Q: What are the molecules, and how does the starting design sit?

A: The target is heat shock protein 67Bb from Trypanosoma, possibly just one domain of it, and the binder is a 124-residue nanobody. Structures and outcomes here all come from computation, and no affinity has been measured.

Q: Here are the sequences, each numbered sequentially along its chain.

Target: MPLNYDQMVDLVNRNQSGESHIPIIDVRGEDEVSDTGMIPTAVNVPLNELADAVHLKDSAFAEKYGSEKPEKSKPVVLYCLKGMRAEKAREVLEQEGYTAINTYPGSWEEWSAHH

Starting design: QVQLVESGGGLVQPGGSLRLSCAASGFTVNTATMAWFRQAPGKEREGVSWLFPGSDKTTYVDSVKDRFTISRHNANNTVYLQMNMLKPEDTAIYYCAARNPNLPPRPEARMDYWGQGTQVTVSS

Predicted complex (target, then binder):
């Protein structure tokens, strides 16, 4: 299910307050994230690493990416720069058995324009 | 300002136990991923245990699983590492670390905050 900007702001606020713990994954390259930053509460798992990342042991994922590995049956939100890589990331996670995948198509481009 | 201060290290015999404490200030430990890392002489710093917010799930590297337990006590904003059945190979400087979800991550820094470390030596 695609999220709009207002829904993303609500999710980020709920993650920051501890009311929600829904993972937000930025699938842009590490260099892009280093240059611009990320949406608050997000973790960077580049698209080209995503399939391998979800096969890591939980401790290895935590050490590499700094967060809990998303559970396959629980919600996760994907974004990138403009939405295209997020849609590809959705396909990758579906193939890996994830069942509650959402995207933020406006992605970093829309988010940064408001912030 | 964020600060993490470790304590509880020391010298212990093999098979013994220690409990490390990490007192946090500047943020609330129950909103962050809290972790313990260690660095043995001549080796790279490695993650040991993680405690995640919300789910309160924990994970451990295989070498310490079933011997170490990470926990937190929200009332005093402190994270603990209970270390049982200690072995000489557990000898290291132990660091408390935290990821703050409200800060943008940097590429080389998977954890945002680090303590200064506390020495654990397991020796007969």
């Amino acid at each position: 299910m695609p999220l709009n900007y207002d829904q993303m702001v609500d999710l980020v606020n709920r993650n920051q307050s501890g009311e929600s713990h829904i993972p937000i994954i930025d699938v842009r390259g590490e260099d892009e994230v280093s240059d611009t930053g990320m949406i608050p509460t997000a973790v960077n798992v580049p698209l080209n690493e995503l399939a391998d990342a979800v096969h890591l042991k939980d401790s290895a994922f935590a050490e590499k990416y700094g967060s809990e590995k998303p559970e396959k049956s629980k919600p996760v939100v994907l974004y990138c720069l403009k939405g295209m890589r997020a849609e590809k990331a959705r396909e990758v996670l579906e193939q890996e058995g994830y069942t509650a995948i959402n995207t933020y198509p406006g992605s970093w481009e829309e988010w940064s324009a408001h912030h | 300002q964020v600060q993490l201060v470790e304590s509880g290290g020391g010298l212990v015999q093999p098979g013994g136990s220690l409990r490390l404490s990490c007192a946090a200030s500047g943020f609330t430990v129950n909103t962050a991923t809290m972790a313990w890392f260690r660095q043995a002489p001549g080796k790279e710093r490695e993650g040991v245990s993680w405690l995640f917010p919300g789910s309160d799930k924990t994970t451990y590297v295989d070498s310490v699983k079933d011997r170490f337990t990470i926990s937190r006590h929200n009332a005093n904003n402190t994270v603990y590492l209970q270390m049982n059945m200690l072995k000489p190979e557990d000898t290291a400087i132990y660091y408390c670390a935290a990821r703050n979800p409200n800060l943008p991550p940097r590429p080389e820094a998977r954890m945002d905050y680090w303590g200064q470390g506390t020495q654990v030596t397991v020796s007969s």

Which parts meet?

A: The binder's CDR2 lies along the target's helix spanning Asp58 to Tyr65 and the loop after it, where binder Lys57 forms salt bridges with Glu68 and Glu71. In the framework, the backbone of Gly47 hydrogen-bonds to target Glu63, and Asp62 pairs with the target's own Lys57. CDR3 reaches target residues including Gln16, Ser34, Met38, Thr41 and Lys64. This design is the reference until a variant improves on it.

Q: Binder Gly54, in CDR2, only grazes target His21. What does Gly54Asn do?

A: The variant is predicted to bind more tightly and becomes the reference. Asn54 hydrogen-bonds to the backbone of target Asn15, rests against Gly18, and bonds to His21 through its own backbone. Elsewhere, binder Thr33 gains a hydrogen bond to the backbone of target Gly66 and binder Lys57 settles against Glu68, while binder Pro107 leaves Ser34. An amide probably suits this exposed target backbone, to which glycine offers no side chain.

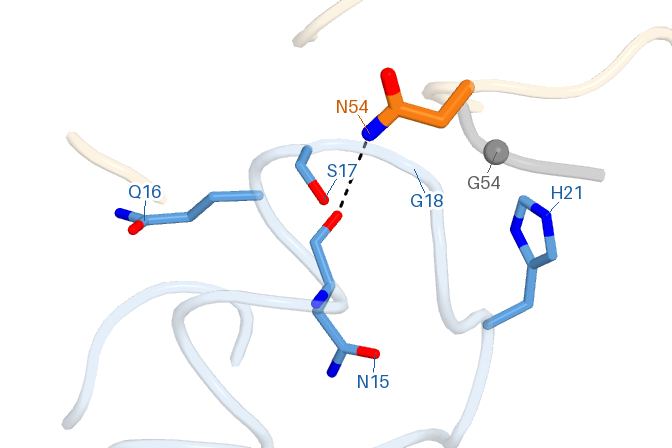
Gly54Asn near target Asn15, Gly18 and His21, with the old binder laid onto the new pose, the old side chain gray, the new one orange and target residues blue. Throughout, dashed lines are the polar contacts of just the one model drawn; only those that persist from model to model count as bonds in the text.

Q: Phe52, also in the binder's CDR2, lies against target Ala62, Ser67 and Glu68. How does Phe52Trp fare?

A: Tighter binding is predicted, so the reference now carries both changes. Trp52 keeps those contacts and adds Gly66. The pose shifts, bringing binder Pro105 onto target Pro40 and binder Pro107 onto Val33 and Asn44. The hydrogen bonds from binder Thr33 to Gly66 and from Asn54 to Asn15 are lost, as is Arg99's packing against Gly66. The broader ring likely covers more of the surface where the target helix ends, though the shift may contribute too.

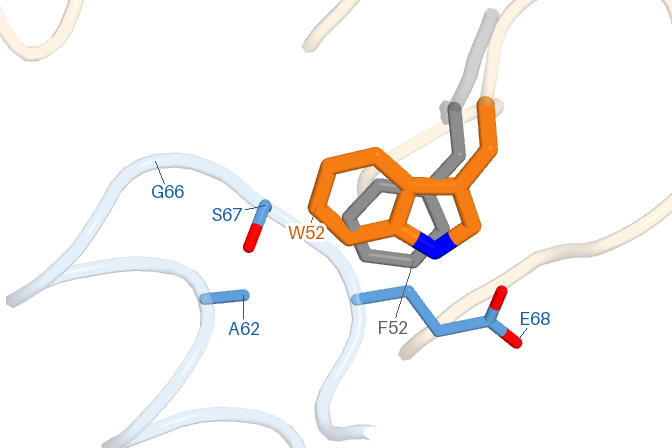
Phe52Trp beside target Ala62, Gly66, Ser67 and Glu68.

Q: In CDR3, binder Pro105 sits against target Met38 and Pro40. What about Pro105Gly?

A: Predicted binding is about the same, and proline stays. Gly105 only brushes target Val33, Gly37 and Met38. Binder Asn102 picks up target Gln16, Pro107 loses Asn44, and Glu108 moves away from the similarly charged Glu30. These gains and losses may cancel.

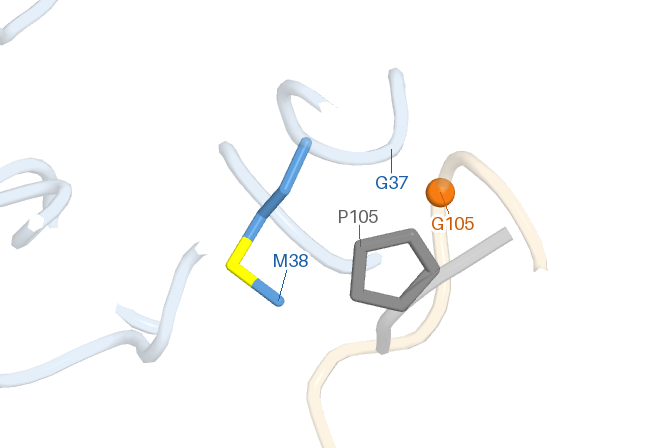
Pro105Gly near target Gly37 and Met38, with the old binder laid onto the new pose.

Q: Binder Trp50, in CDR2, covers Ser59, Ala62 and Glu63 on the target helix. What follows from Trp50Glu?

A: This variant is predicted to bind far more weakly and is dropped. It has no reliable placement on the target, so new contacts cannot be read. Losing the large ring is the likely cause, and a negative charge near target Glu63 could add to the cost.

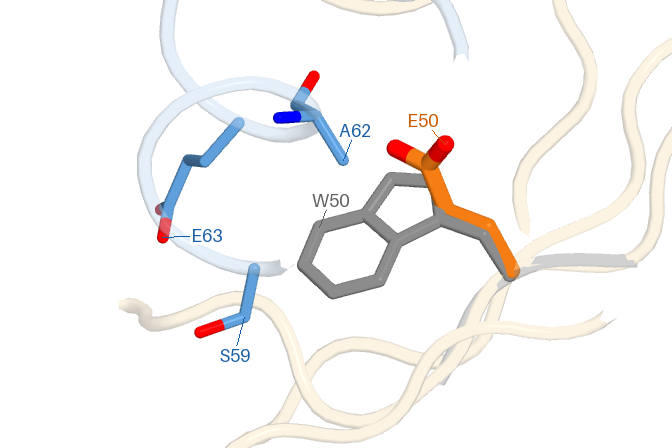
Trp50Glu near target Ser59, Ala62 and Glu63, with the variant laid onto the earlier design's pose.

Q: And Trp50Asn, replacing the same ring on that helix?

A: The prediction is much weaker binding, with an uncertain pose, so Trp50 remains. Asparagine is neutral, which suggests that charge repulsion alone cannot explain the glutamate result. Neither side chain supplies a broad, flat surface.

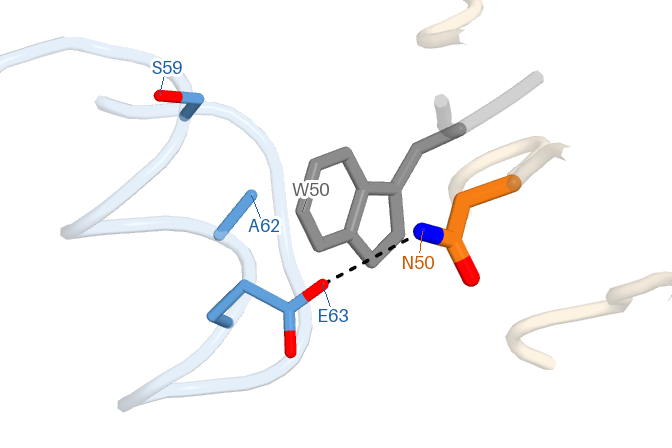
Trp50Asn beside target Ser59, Ala62 and Glu63.

Q: Binder Trp52 spans target Ala62 and Gly66 through Glu68. What happens with Trp52Asn?

A: It is predicted to bind far more weakly, and is set aside. No dependable pose emerges. With tryptophan ahead of phenylalanine and asparagine far behind, this site appears to reward aromatic area.

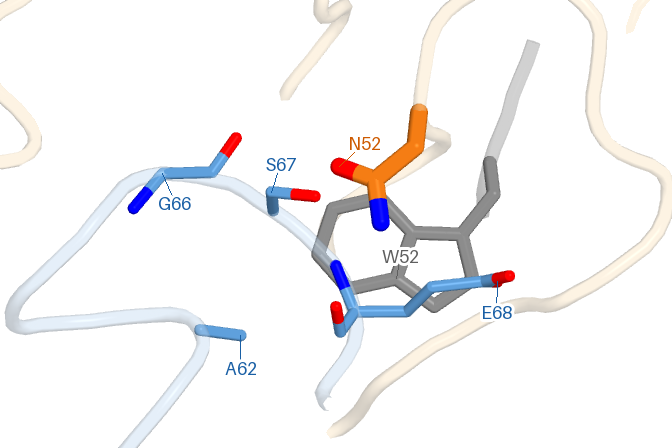
Trp52Asn beside target Ala62, Gly66, Ser67 and Glu68.

Q: Trp50Ile puts a branched hydrocarbon where the binder's ring meets target Ser59, Ala62 and Glu63. What is the result?

A: Predicted binding weakens sharply, and the reference stands. The binder's position is again unresolved. Hydrophobic character alone seems insufficient, presumably because isoleucine lacks the ring's reach and shape.

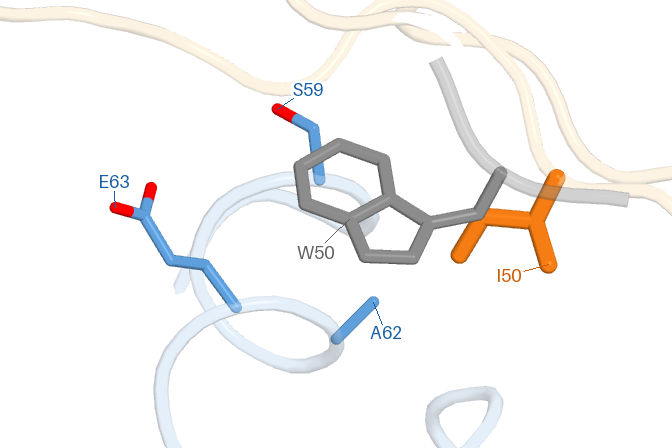
Trp50Ile beside target Ser59, Ala62 and Glu63.

Q: In the reference, binder Asn54 touches target Gly18 and bonds to His21 through its backbone. How does Asn54Tyr compare?

A: The two are expected to bind about equally, so asparagine is kept. Tyr54 lies along target Gln16, Ser17 and Gly18 and hydrogen-bonds to the backbone of Gln16, while the His21 bond disappears. One set of polar and packing contacts apparently substitutes for another.

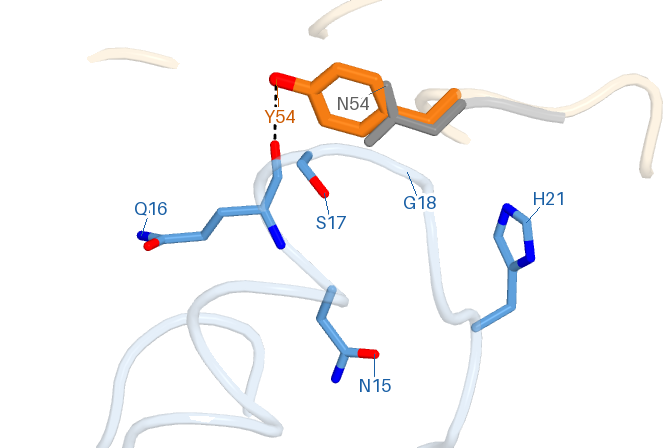
Asn54Tyr beside target Asn15 through Gly18 and His21.

Q: Binder Arg106, in CDR3, has only a glancing contact with target Met38. What does Arg106Tyr do?

A: It leaves predicted binding essentially unchanged and is not adopted. Tyr106 is just as marginal against Met38, so the ring seems to find no additional surface to cover.

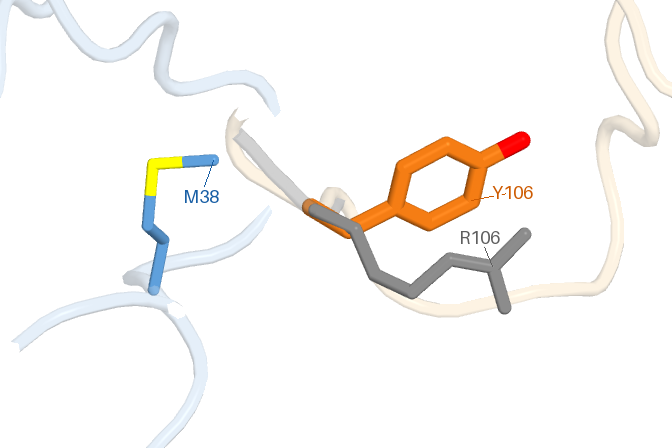
Arg106Tyr near target Met38.

Q: Arg99, in the same binder loop, now just skims target Gly66. What about Arg99Pro?

A: No real difference in binding is predicted, and arginine stays. Pro99 makes no lasting target contact, and binder Pro105 loses target Pro40. Arginine probably contributes little in this pose, and the loop appears to tolerate proline's constraint.

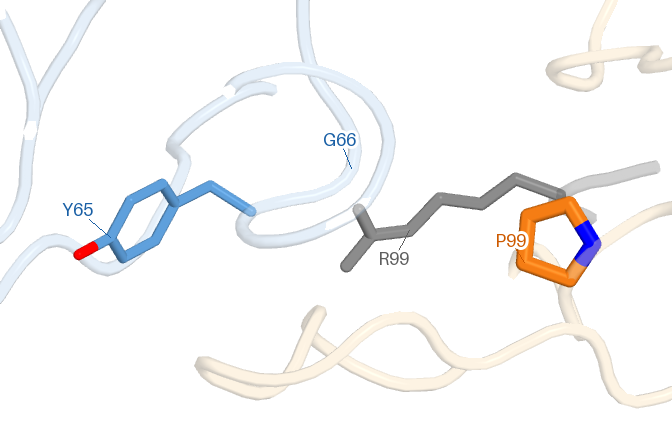
Arg99Pro near target Tyr65 and Gly66.

Q: How does Arg106Leu fare, at the binder position that grazes target Met38?

A: This one is predicted to bind more weakly, so the reference keeps Arg106. Leu106 still hardly reaches Met38. Binder Lys57 moves away from the positive target Lys74, which should if anything help, so the contacts leave the decline unexplained.

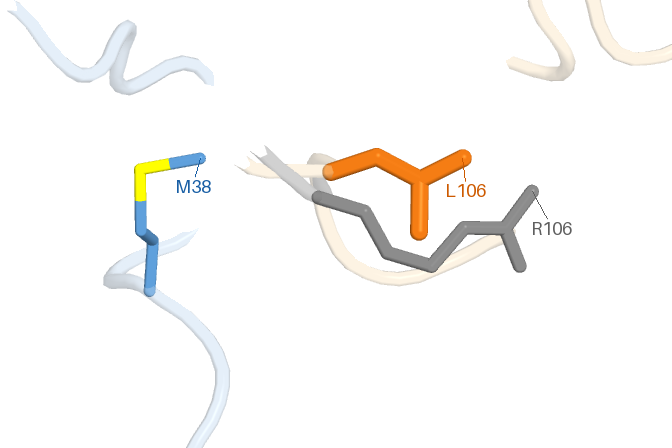
Arg106Leu near target Met38.

Q: Binder Ser55, in CDR2, lightly touches target His21. What comes of Ser55Met?

A: Predicted binding holds level, and serine is retained. Met55 finds no consistent partner. Binder Asn54 trades packing against target Gly18 for His21, and the backbone of binder Pro101 gains a hydrogen bond to Gln16. The longer side chain may simply point away from the target.

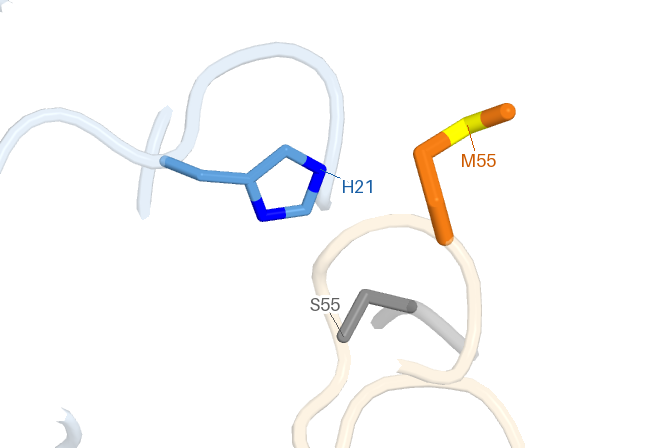
Ser55Met near target His21.

Q: What about Trp50Leu, where the binder's tryptophan lies across target Ser59, Ala62 and Glu63?

A: Far weaker binding is predicted, without a trustworthy pose, and the change is discarded. Acidic, neutral polar and aliphatic replacements all fare similarly, which points to the large ring itself. It could also support the binder's local structure, a role these variants cannot separate from target contact.

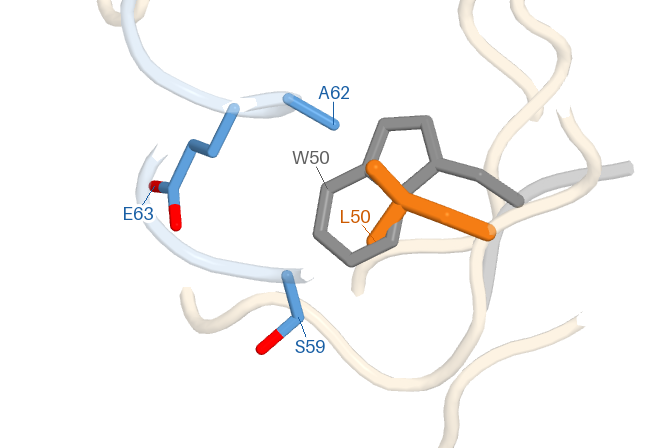
Trp50Leu beside target Ser59, Ala62 and Glu63.

Q: Binder Thr59, in CDR2, rests against the target's Asp58 and Ser59. What does Thr59Ser do?

A: The variant is predicted to bind about as tightly as the reference, which stays in place. The new serine gives up that packing and only brushes target Glu68, while binder Asn54 loses Gly18. Threonine's methyl group seems to add little at this polar end of the helix.

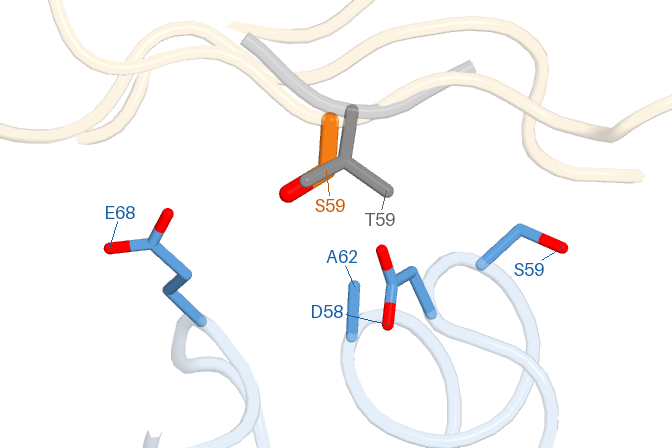
Thr59Ser near target Asp58, Ser59, Ala62 and Glu68.

Q: In the reference, binder Pro107 of CDR3 nestles among target Glu30, Val33, Ser34 and Asn44. And with Pro107Ile?

A: Binding is predicted to be weaker, so proline remains. Ile107 keeps Glu30 and Val33 but loses Ser34 and Asn44, and binder Pro105 comes off target Pro40. Binder Lys57 and Glu108 move away from the like charges of target Lys74 and Glu30, evidently without compensating. Proline's compact ring and restricted backbone may fit the loop to this patch better.

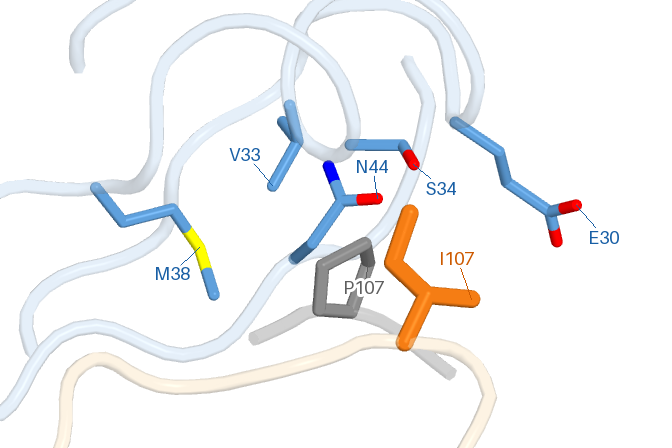
Pro107Ile beside target Glu30, Val33, Ser34, Met38 and Asn44.

Q: Asn54Met replaces the binder residue that touches target Gly18 and bonds to His21. How does it compare?

A: It is predicted to bind more weakly and is not carried forward. Met54 lies against Gly18 and His21 but makes no hydrogen bond. Binder Trp52 loses target Gly66, although Pro101's backbone gains a bond to Gln16 and binder Lys57 draws away from Lys74. Since asparagine and tyrosine both do better, hydrogen bonding probably matters more here than bulk.

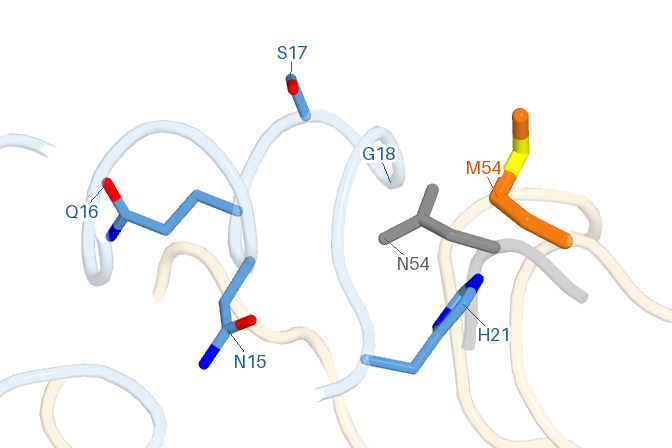
Asn54Met beside target Asn15 through Gly18 and His21.

Q: What happens with Arg99Ser, given binder Arg99's faint contact with target Gly66?

A: Predicted binding is much the same, leaving the reference as it is. Ser99 has no persistent contact with the target. Together with the proline result, this suggests that neither arginine's length nor its charge is needed here.

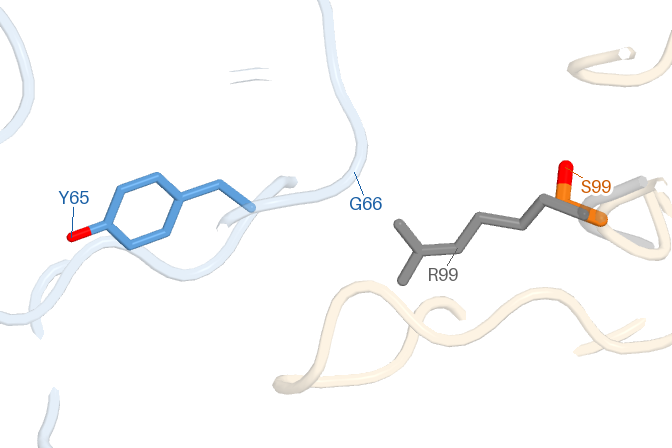
Arg99Ser near target Tyr65 and Gly66.

Q: Binder Lys57, in CDR2, lies against target Glu68, forms salt bridges with Glu68 and Glu71, and sits near Lys74. What does Lys57Arg do?

A: The variant is predicted to bind more tightly and becomes the reference. Arg57 preserves those interactions, including the nearness to Lys74, and also rests against target His21. Its flat guanidinium group probably adds packing surface while still serving the acidic loop.

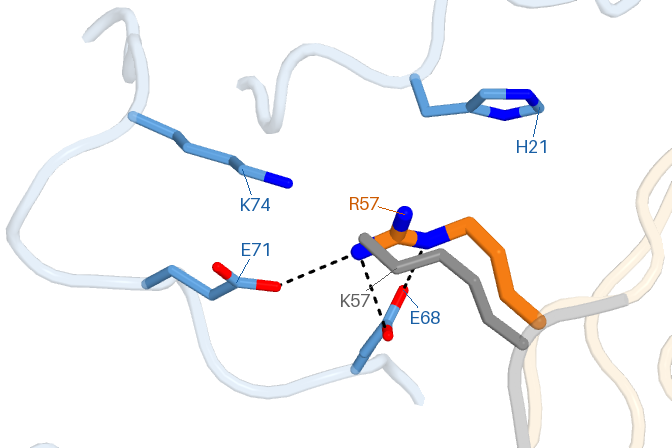
Lys57Arg beside target His21, Glu68, Glu71 and Lys74.

Q: Which design is best overall?

A: It is Phe52Trp/Gly54Asn/Lys57Arg, which has a confidently modelled interface and is predicted to bind far more tightly than the start. In this complex, binder Asn54 hydrogen-bonds to the backbone of target Gln16.

Final design: QVQLVESGGGLVQPGGSLRLSCAASGFTVNTATMAWFRQAPGKEREGVSWLWPNSDRTTYVDSVKDRFTISRHNANNTVYLQMNMLKPEDTAIYYCAARNPNLPPRPEARMDYWGQGTQVTVSS

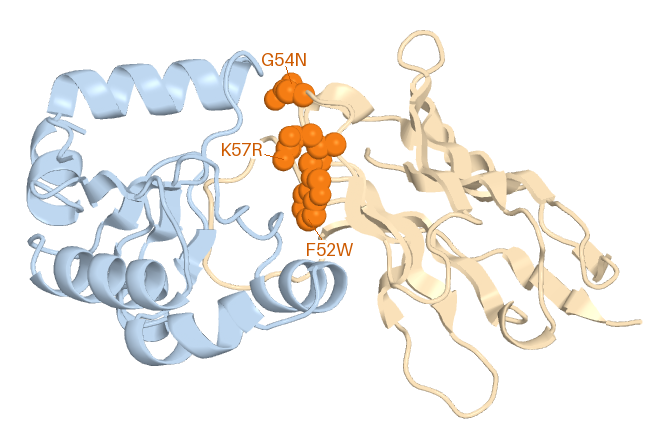
The whole final complex, with the target pale blue, the binder pale orange and the side chains that differ from the start as orange spheres.

Q: What does this target want from a binder?

A: The predictions favor large aromatic side chains in CDR2: Trp50 across the target's Ser59, Ala62 and Glu63, and Trp52 from Ala62 into the following loop. Beside them, they favor arginine over lysine at binder position 57, facing target Glu68, Glu71 and His21. At position 54, they favor a side chain that can hydrogen-bond to the target backbone around Asn15 and Gln16, whether asparagine or tyrosine. In CDR3, they favor Pro107 against the target patch around Val33.

The framework links from binder Gly47 to target Glu63 and from binder Asp62 to target Lys57 persist, but no variant tests them. Binder positions 55, 59, 99 and 105 tolerate the replacements tried, with no predicted gain. The predictions argue most strongly against smaller, nonaromatic residues at 50 or 52, and also against methionine at 54, isoleucine at 107 and, for reasons the contacts do not reveal, leucine at 106.